Client: The site on this bacterial DUF4440 domain-containing protein poses a mixed chemical problem: its loops offer proline and leucine side chains to cover, while charged groups nearby need water or polar partners. How does a 63-residue minibinder serve both?

The target sequence is: MQQTDLAPDRTQDIQTLEDLNRHYVRSAEQSDAAWYQEHLAEDFLSSHRDGSIVDRAGFLQRISGPYPGTNLQAVDVQIRLVGELALIHAGFRYKSLDGKWGSGRYTDIYARRQQRWLCVSAHFNRF

The starting binder is: NNEIYKYLSFFMTDDEIKVFMKIMSEAKEKGINNIDDLYDFLKGKGYEEKTIKAILKLFKKMQ

Predicted complex (target, then binder):
């Protein structure tokens, strides 16, 4: 009897998504559009606090500009695997330009496509 | 300028935008129109180096 079950390692997927989340957050603070060019899906959409929906091109344009704060941190990170989708629920904190701490939450959705995790949806809000 | 406000609101609350605009208004009133003078102005007000750098990047964007 031969066992050939090479089912995806959920531990490895979680570690990969944790790394993607760290890069997502760091890339926002550093205005690193190249990271997003590699990891946002072609059909990516982001929902924003002003009620707008921004596509991949619009998001890349906005994230390329300077981040107006410092010390951007993800907190309370929870990653859920749902078939070939992954949901990242997280809070974030940052120091605003007046020295006060701000906060918010986000949910990012990744889909496994061609053996890669690509971000297909984001939603964040600031408190 | 509505386009500048839309850009800032991507990252900032309305209250945070008001703070940034107040800083720029004070600098303008003192005749500050370049990076080096803006740095000195912000340093004199006691801002942290990281915050100063963030403000300078926004100033460049708005030029």
């Amino acid at each position: 009897m031969q066992q050939t079950d090479l089912a995806p390692d959920r531990t490895q997927d979680i570690q990969t998504l944790e790394d993607l989340n760290r890069h997502y957050v760091r890339s926002a603070e550093q205005s690193d559009a190249a990271w997003y060019q590699e990891h946002l899906a072609e059909d990516f959409l982001s929902s924003h606090r002003d009620g707008s929906i921004v596509d991949r091109a619009g998001f890349l344009q906005r994230i390329s500009g300077p981040y107006p704060g410092t010390n951007l941190q993800a907190v309370d990170v929870q990653i859920r695997l749902v078939g070939e989708l992954a949901l990242i629920h997280a809070g974030f904190r940052y120091k605003s330009l007046d020295g006060k701490w701000g906060s918010g939450r986000y949910t990012d959705i990744y889909a496994r496509r061609q053996q890669r995790w690509l971000c297909v949806s984001a939603h964040f809000n600031r408190f | 300028n509505n386009e500048i406000y839309k850009y800032l609101s991507f990252f900032m609350t309305d209250d945070e935008i008001k703070v940034f605009m107040k800083i720029m208004s004070e600098a303008k009133e003192k005749g500050i129109n370049n990076i080096d003078d803006l740095y000195d102005f912000l340093k004199g007000k006691g801002y942290e180096e990281k915050t100063i750098k963030a403000i300078l990047k926004l100033f460049k964007k708005m030029q």

Consultant: Every structure and binding effect here is computed, and however plausible, none is measured. Each design is compared with the baseline, meaning the best binder so far.

Client: Would T13V in the binder disrupt binding to the target?

Consultant: No, predicted binding looks undisturbed. The loop threonine only grazes target R49, Y94, R126 and F127, while valine rests against R126. Trading a hydroxyl for a methyl brings no clear benefit, so the baseline stays.

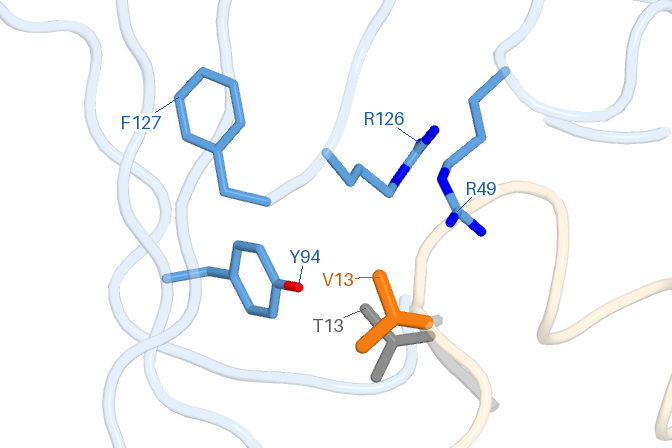
T13V is shown near target R49, Y94, R126 and F127, with the old side chain gray, the new one orange and target residues blue. Dashes in these pictures mark polar contacts in a single prediction; the discussion ignores those that don't recur across predictions.

Client: Judge the Y7S+F11P design: does binding drop?

Consultant: Yes, it is predicted to drop. In binder helix 1, Y7 lies against target G65 and hydrogen-bonds to the P66 backbone. Binder F11 contacts target I63, Y67 and P68, and its backbone bonds to R126. The variant cannot be placed reliably. Two rings are gone and proline may distort the helix, but these effects cannot be separated.

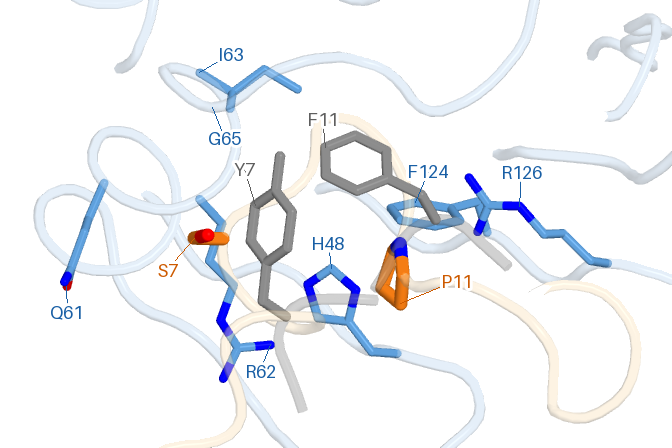
Y7S+F11P is overlaid on the baseline pose near target R62, I63, G65 and R126.

Client: How does E48Y fare against the baseline?

Consultant: It fares worse in the prediction. Binder E48, in a loop, forms a salt bridge with target K95. Neutral tyrosine cannot supply that charge pairing, a likely explanation, although the variant's binding geometry is uncertain.

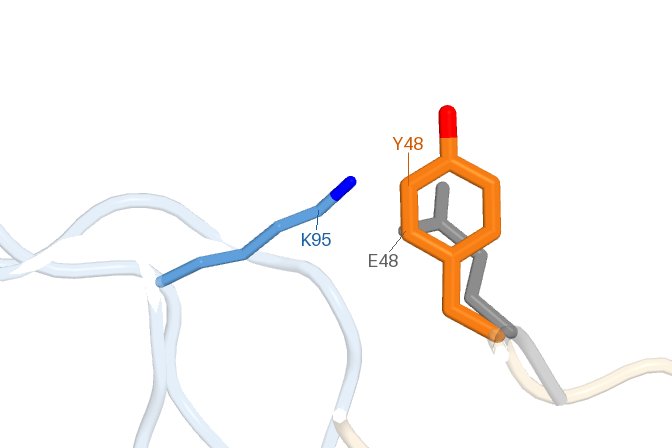
E48Y is overlaid on the baseline pose beside target K95.

Client: Would V19M+L58E disrupt binding?

Consultant: Yes, modelled binding is severely disrupted. V19 in binder helix 2 touches target D98, and L58 in helix 4 covers target P66 and P68. No dependable arrangement emerges afterward. Proline rings offer a carboxylate little in return for the water it sheds, so glutamate is suspect, though methionine may contribute.

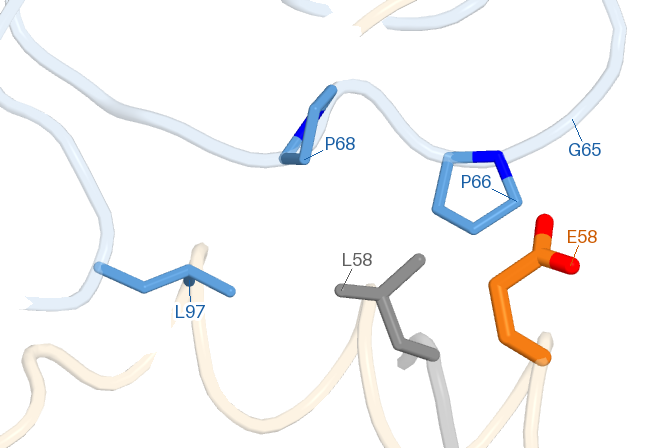
L58E is shown with target G65, P66, P68 and L97.

Client: Judge F10W+L58K: does binding fall?

Consultant: Yes, predicted binding falls steeply, with no trustworthy pose. F10 in binder helix 1 nestles against target H48, F59 and R62. Tryptophan adds bulk there, while lysine puts a charge where binder L58 meets the target's prolines. Either could hurt, and this pair cannot tell us which does.

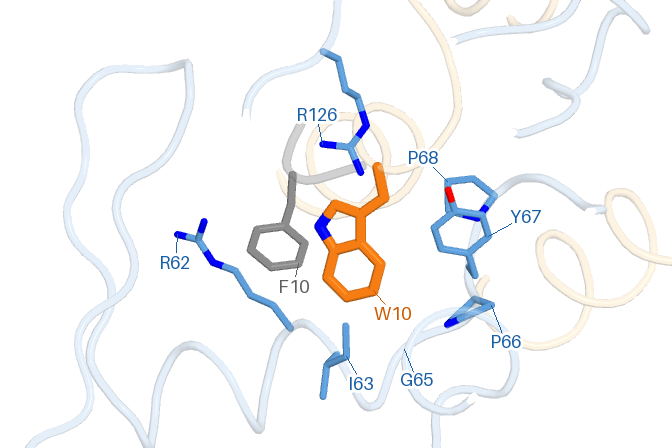
F10W is overlaid on the baseline pose, with target R62, I63, P66 and R126 among the residues drawn.

Client: How does I55M compare with the baseline?

Consultant: It is expected to bind about equally. Isoleucine and methionine both reach target L97 from binder helix 4, suggesting that this contact tolerates different nonpolar shapes. The replacement is not kept.

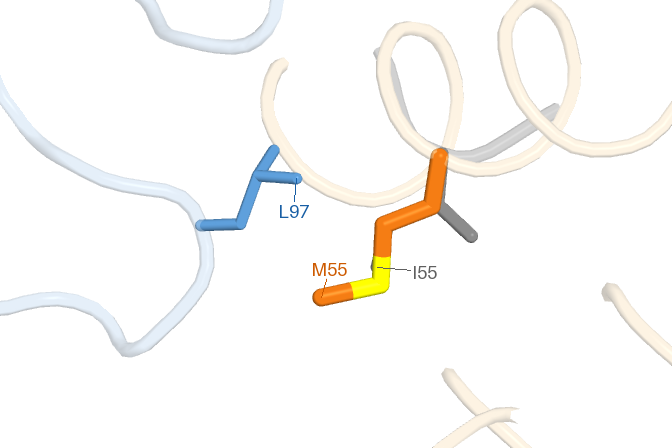
I55M is shown beside target L97.

Client: Would K57R disturb binding?

Consultant: No, computed binding barely changes. Either side chain leans from binder helix 4 onto target P66. Both offer a carbon stem with a positive tip, which probably makes them interchangeable here. Lysine stays.

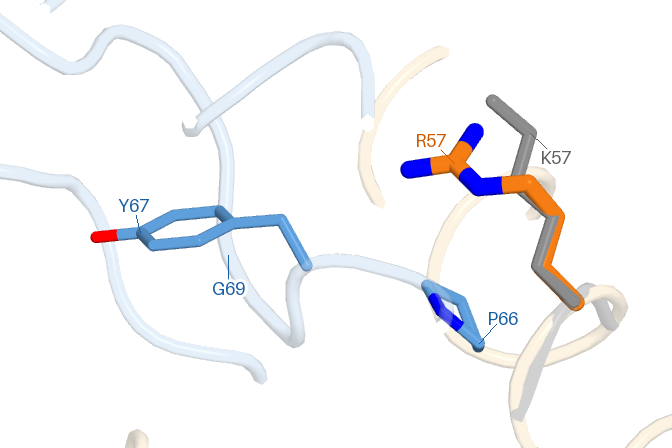
K57R is shown with target P66, Y67 and G69.

Client: Judge F20K: does binding drop?

Consultant: Yes, the predicted drop is large. F20 in binder helix 2 sits against target L97, and with lysine the binder finds no convincing placement. I infer that a flexible, charged chain cannot replace the ring's nonpolar surface, whether for covering the leucine or supporting the binder's own fold.

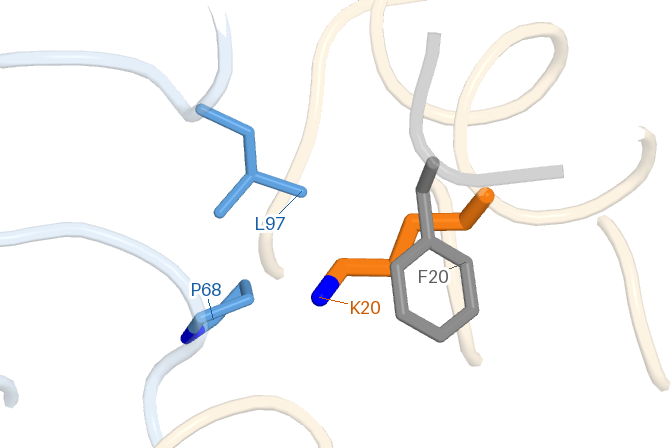
F20K is shown with target P68 and L97.

Client: Briefly, how does F11E+M12Q fare?

Consultant: It is predicted to fare worse. Binder F11 spans target I63, Y67 and P68, and M12, in the following binder loop, also touches P68. The new contacts are uncertain. Making both residues polar plausibly spoils a shared hydrophobic patch, but neither can be blamed alone.

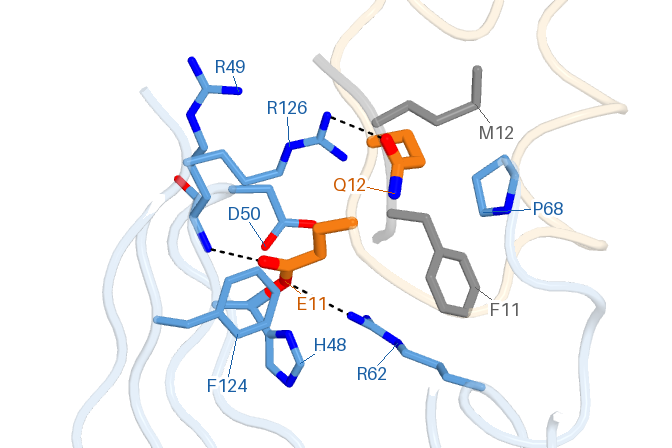
F11E+M12Q is shown with target H48, R62, P68, F124 and R126.

Client: Would F10K+T51M disrupt binding?

Consultant: Yes, modelled binding weakens, and no pose is reliable. Lysine removes the ring facing target H48, F59 and R62 and could bring a positive charge near that arginine. Methionine lengthens binder T51, a helix 4 contact of target L97. Either may matter, and the starting binder remains the baseline.

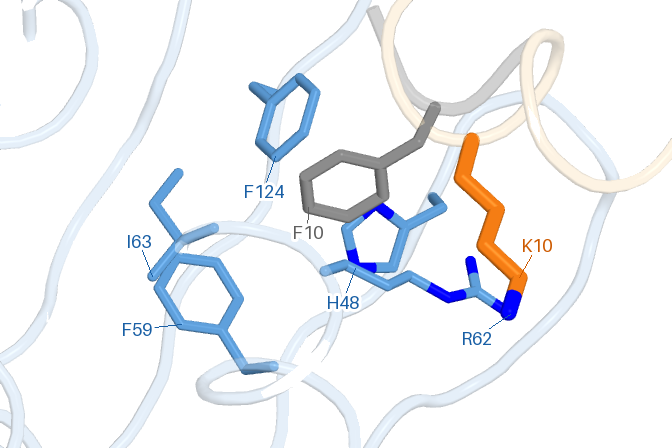
F10K is overlaid on the baseline pose among target H48, F59, R62, I63 and F124.

Client: Judge V19N: does binding decline?

Consultant: No, it is predicted to climb. Valine merely touches target D98, whereas asparagine keeps that contact and adds a hydrogen bond. An amide can donate to an acceptor as a hydrocarbon cannot, which likely suits this acidic spot. V19N joins the baseline.

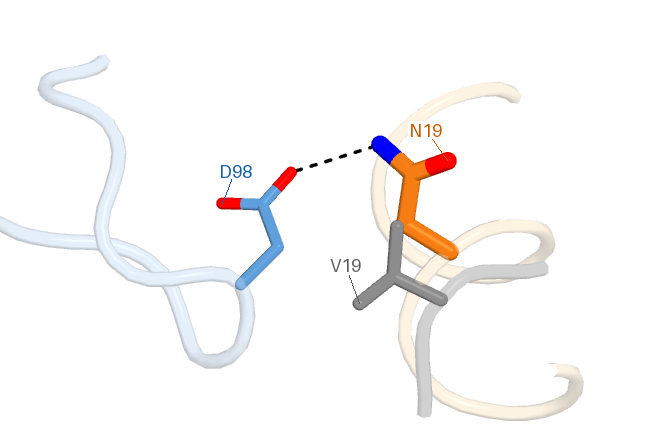
V19N is shown beside target D98.

Client: How does F20Y+L58E fare against that new baseline?

Consultant: Far worse, by prediction, and without a credible pose. Binder F20 meets target L97, while binder L58 now contacts P66, P68 and L97. The pair brings a hydroxyl and a charge to this nonpolar surface. Every design with a charge at binder position 58 does badly, which is suggestive, but each carries a second replacement.

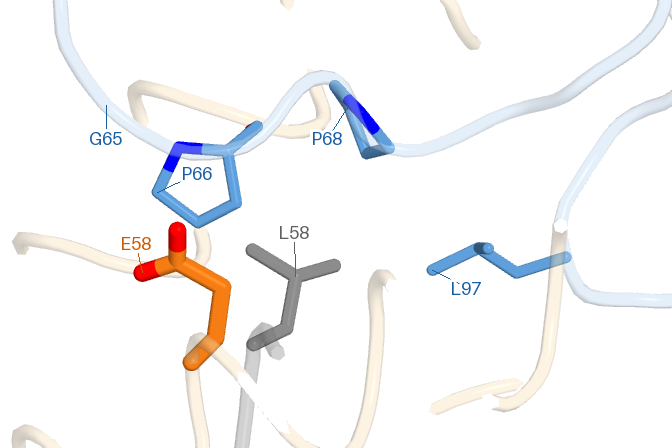
L58E is overlaid on the baseline pose near target G65, P66, P68 and L97.

Client: Would I23E disrupt binding?

Consultant: Yes, expected binding weakens. I23 in binder helix 2 just brushes target L97 and D98, and glutamate makes no lasting contact. Binder T51 gains a hydrogen bond to the target P68 backbone and binder A54 reaches P66, but binder N19 lets go of D98 and K61 of P66. Repulsion between glutamate and target D98 may shift the interface. Isoleucine stays.

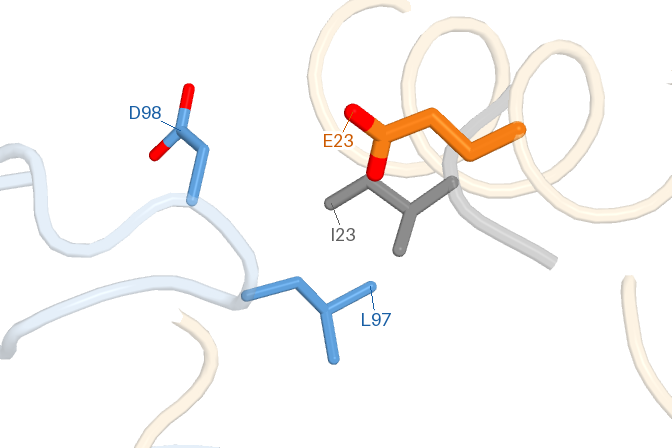
I23E is shown with target L97 and D98.

Client: Judge Y7H: does binding drop?

Consultant: No, predicted binding climbs sharply. Histidine keeps tyrosine's contact with target G65 and its hydrogen bond to the P66 backbone, and also settles against P66. Elsewhere, binder F11 reaches target F124, and binder E16 gains a salt bridge to R126 and trades packing against S96 for a hydrogen bond. Binder F10 loses its backbone bond to R126, and N19 its close packing with D98. The smaller ring may let the binder seat better overall. Y7H is carried forward.

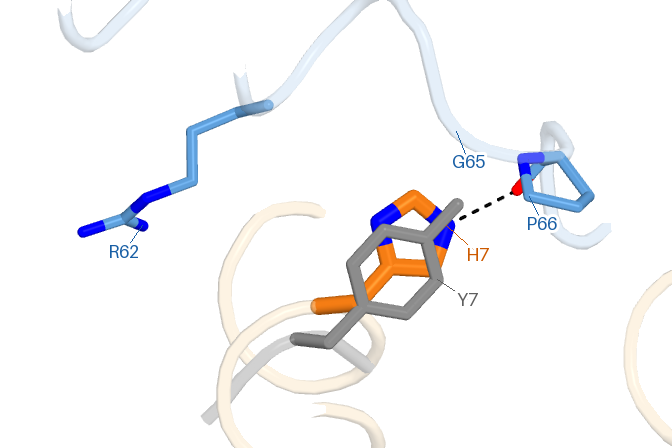
Y7H is shown with target R62, G65 and P66.

Client: How does F10W fare on its own?

Consultant: Its computed binding is far worse. Tryptophan retains target H48, F59 and R62, exchanges F124 for the target's V54, and makes a backbone bond to R126. Binder L8, E16 and N19 gain some packing, but F11 loses target F124, and E16 loses its bond to S96 and its salt bridge. The larger ring seems to displace useful interactions, so phenylalanine stays.

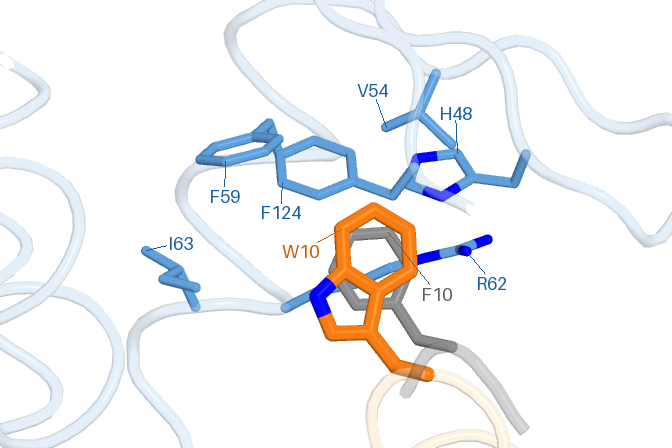
F10W is shown among target H48, V54, F59, R62, I63 and F124.

Client: Would N34T disrupt binding?

Consultant: No, it looks undisturbed in the prediction. Neither residue in this binder loop holds a contact with the target, so the baseline is unchanged.

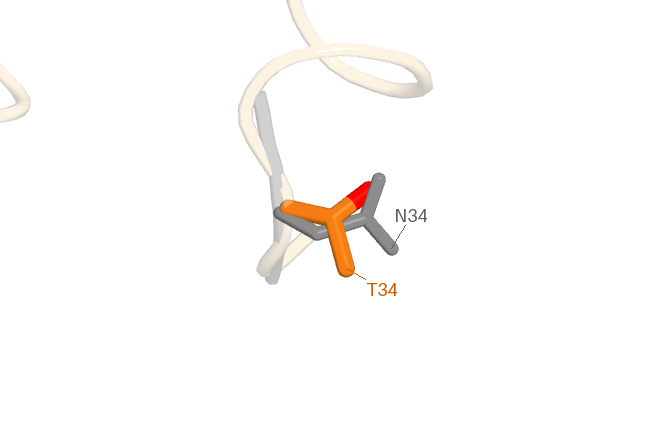
N34T is shown with no target residue close enough to draw.

Client: Judge Y47K+A54V: does binding fall?

Consultant: No, modelled binding rises. Binder loop residue Y47 rests on target D98, whereas lysine hydrogen-bonds to the L97 backbone. In binder helix 4, A54 only skims target Y67, G69, T70 and L97, whereas valine presses against L97, perhaps filling spare room. Binder E16 loses its bond to S96, I23 its contact with D98, and L58 its contact with P68. Both replacements enter the baseline, though neither can be credited separately.

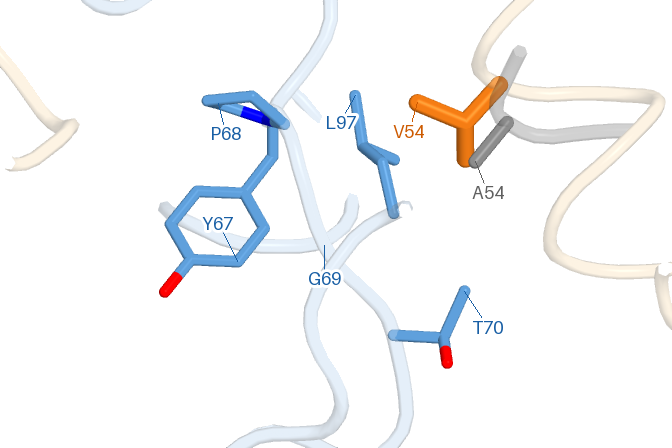
A54V is shown with target Y67, P68, G69, T70 and L97.

Client: How does E3A+H7Y compare with the baseline?

Consultant: It is predicted to fare far worse. E3 in binder helix 1 scarcely reaches target Q61, and alanine has no stable contact. Tyrosine makes the same contacts as histidine, so these do not explain the loss. Farther off, binder F10 and F11 both leave target F124, and T13 leaves R126. Binder F10 regains its backbone bond to R126, E16 its packing with S96, and L58 its contact with P68. The earlier Y7H result points toward tyrosine as the cause, but E3A is untested alone.

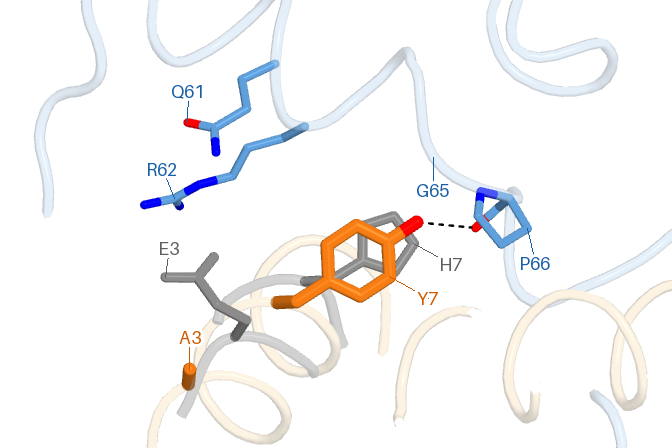
E3A+H7Y is shown with target Q61, R62, G65 and P66.

Client: Which design is best overall?

Consultant: The one carrying Y7H+V19N+Y47K+A54V. It is predicted to bind far better than the start, and its interface is modelled with confidence.

Its sequence is: NNEIYKHLSFFMTDDEIKNFMKIMSEAKEKGINNIDDLYDFLKGKGKEEKTIKVILKLFKKMQ

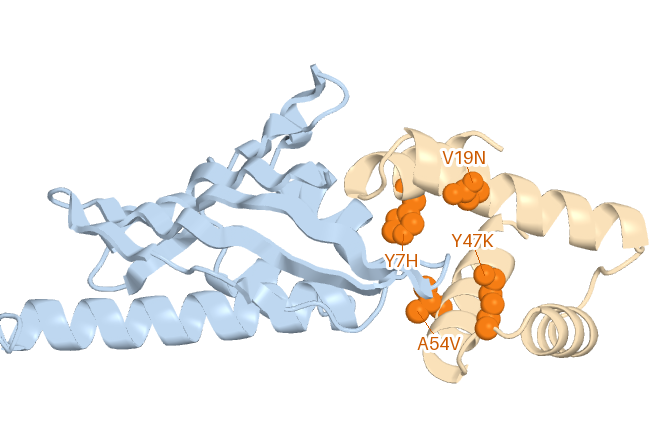
The final complex is shown with the target pale blue, the binder pale orange and side chains that differ from the start as orange spheres.

Client: What does this target want from a binder?

Consultant: The predictions favor rings of the appropriate size on binder helix 1: histidine at 7 against target G65 and P66, and phenylalanines at 10 and 11, which together cover target H48, F59, R62, I63, Y67, P68 and F124. They also favor a largely nonpolar surround for target L97, made by binder F20, T51, V54 and I55, with binder M12 and L58 covering the target's prolines. Methionine at 55 and arginine at 57 are tolerated without gain.

Around these patches, they favor matched polar partners: binder N19 for target D98, E48 for K95, and E16 for Y94 and R126. The best design also pairs binder D14 with target R49, and binder K47 with the L97 backbone. Of these polar positions, only 19 and 48 are tested singly.

They disfavor tyrosine in place of histidine at binder position 7, tryptophan at 10, lysine at 20, glutamate at 23 and tyrosine at 48. Charges at 10, 11 and 58 also look risky, although that evidence comes only from paired replacements.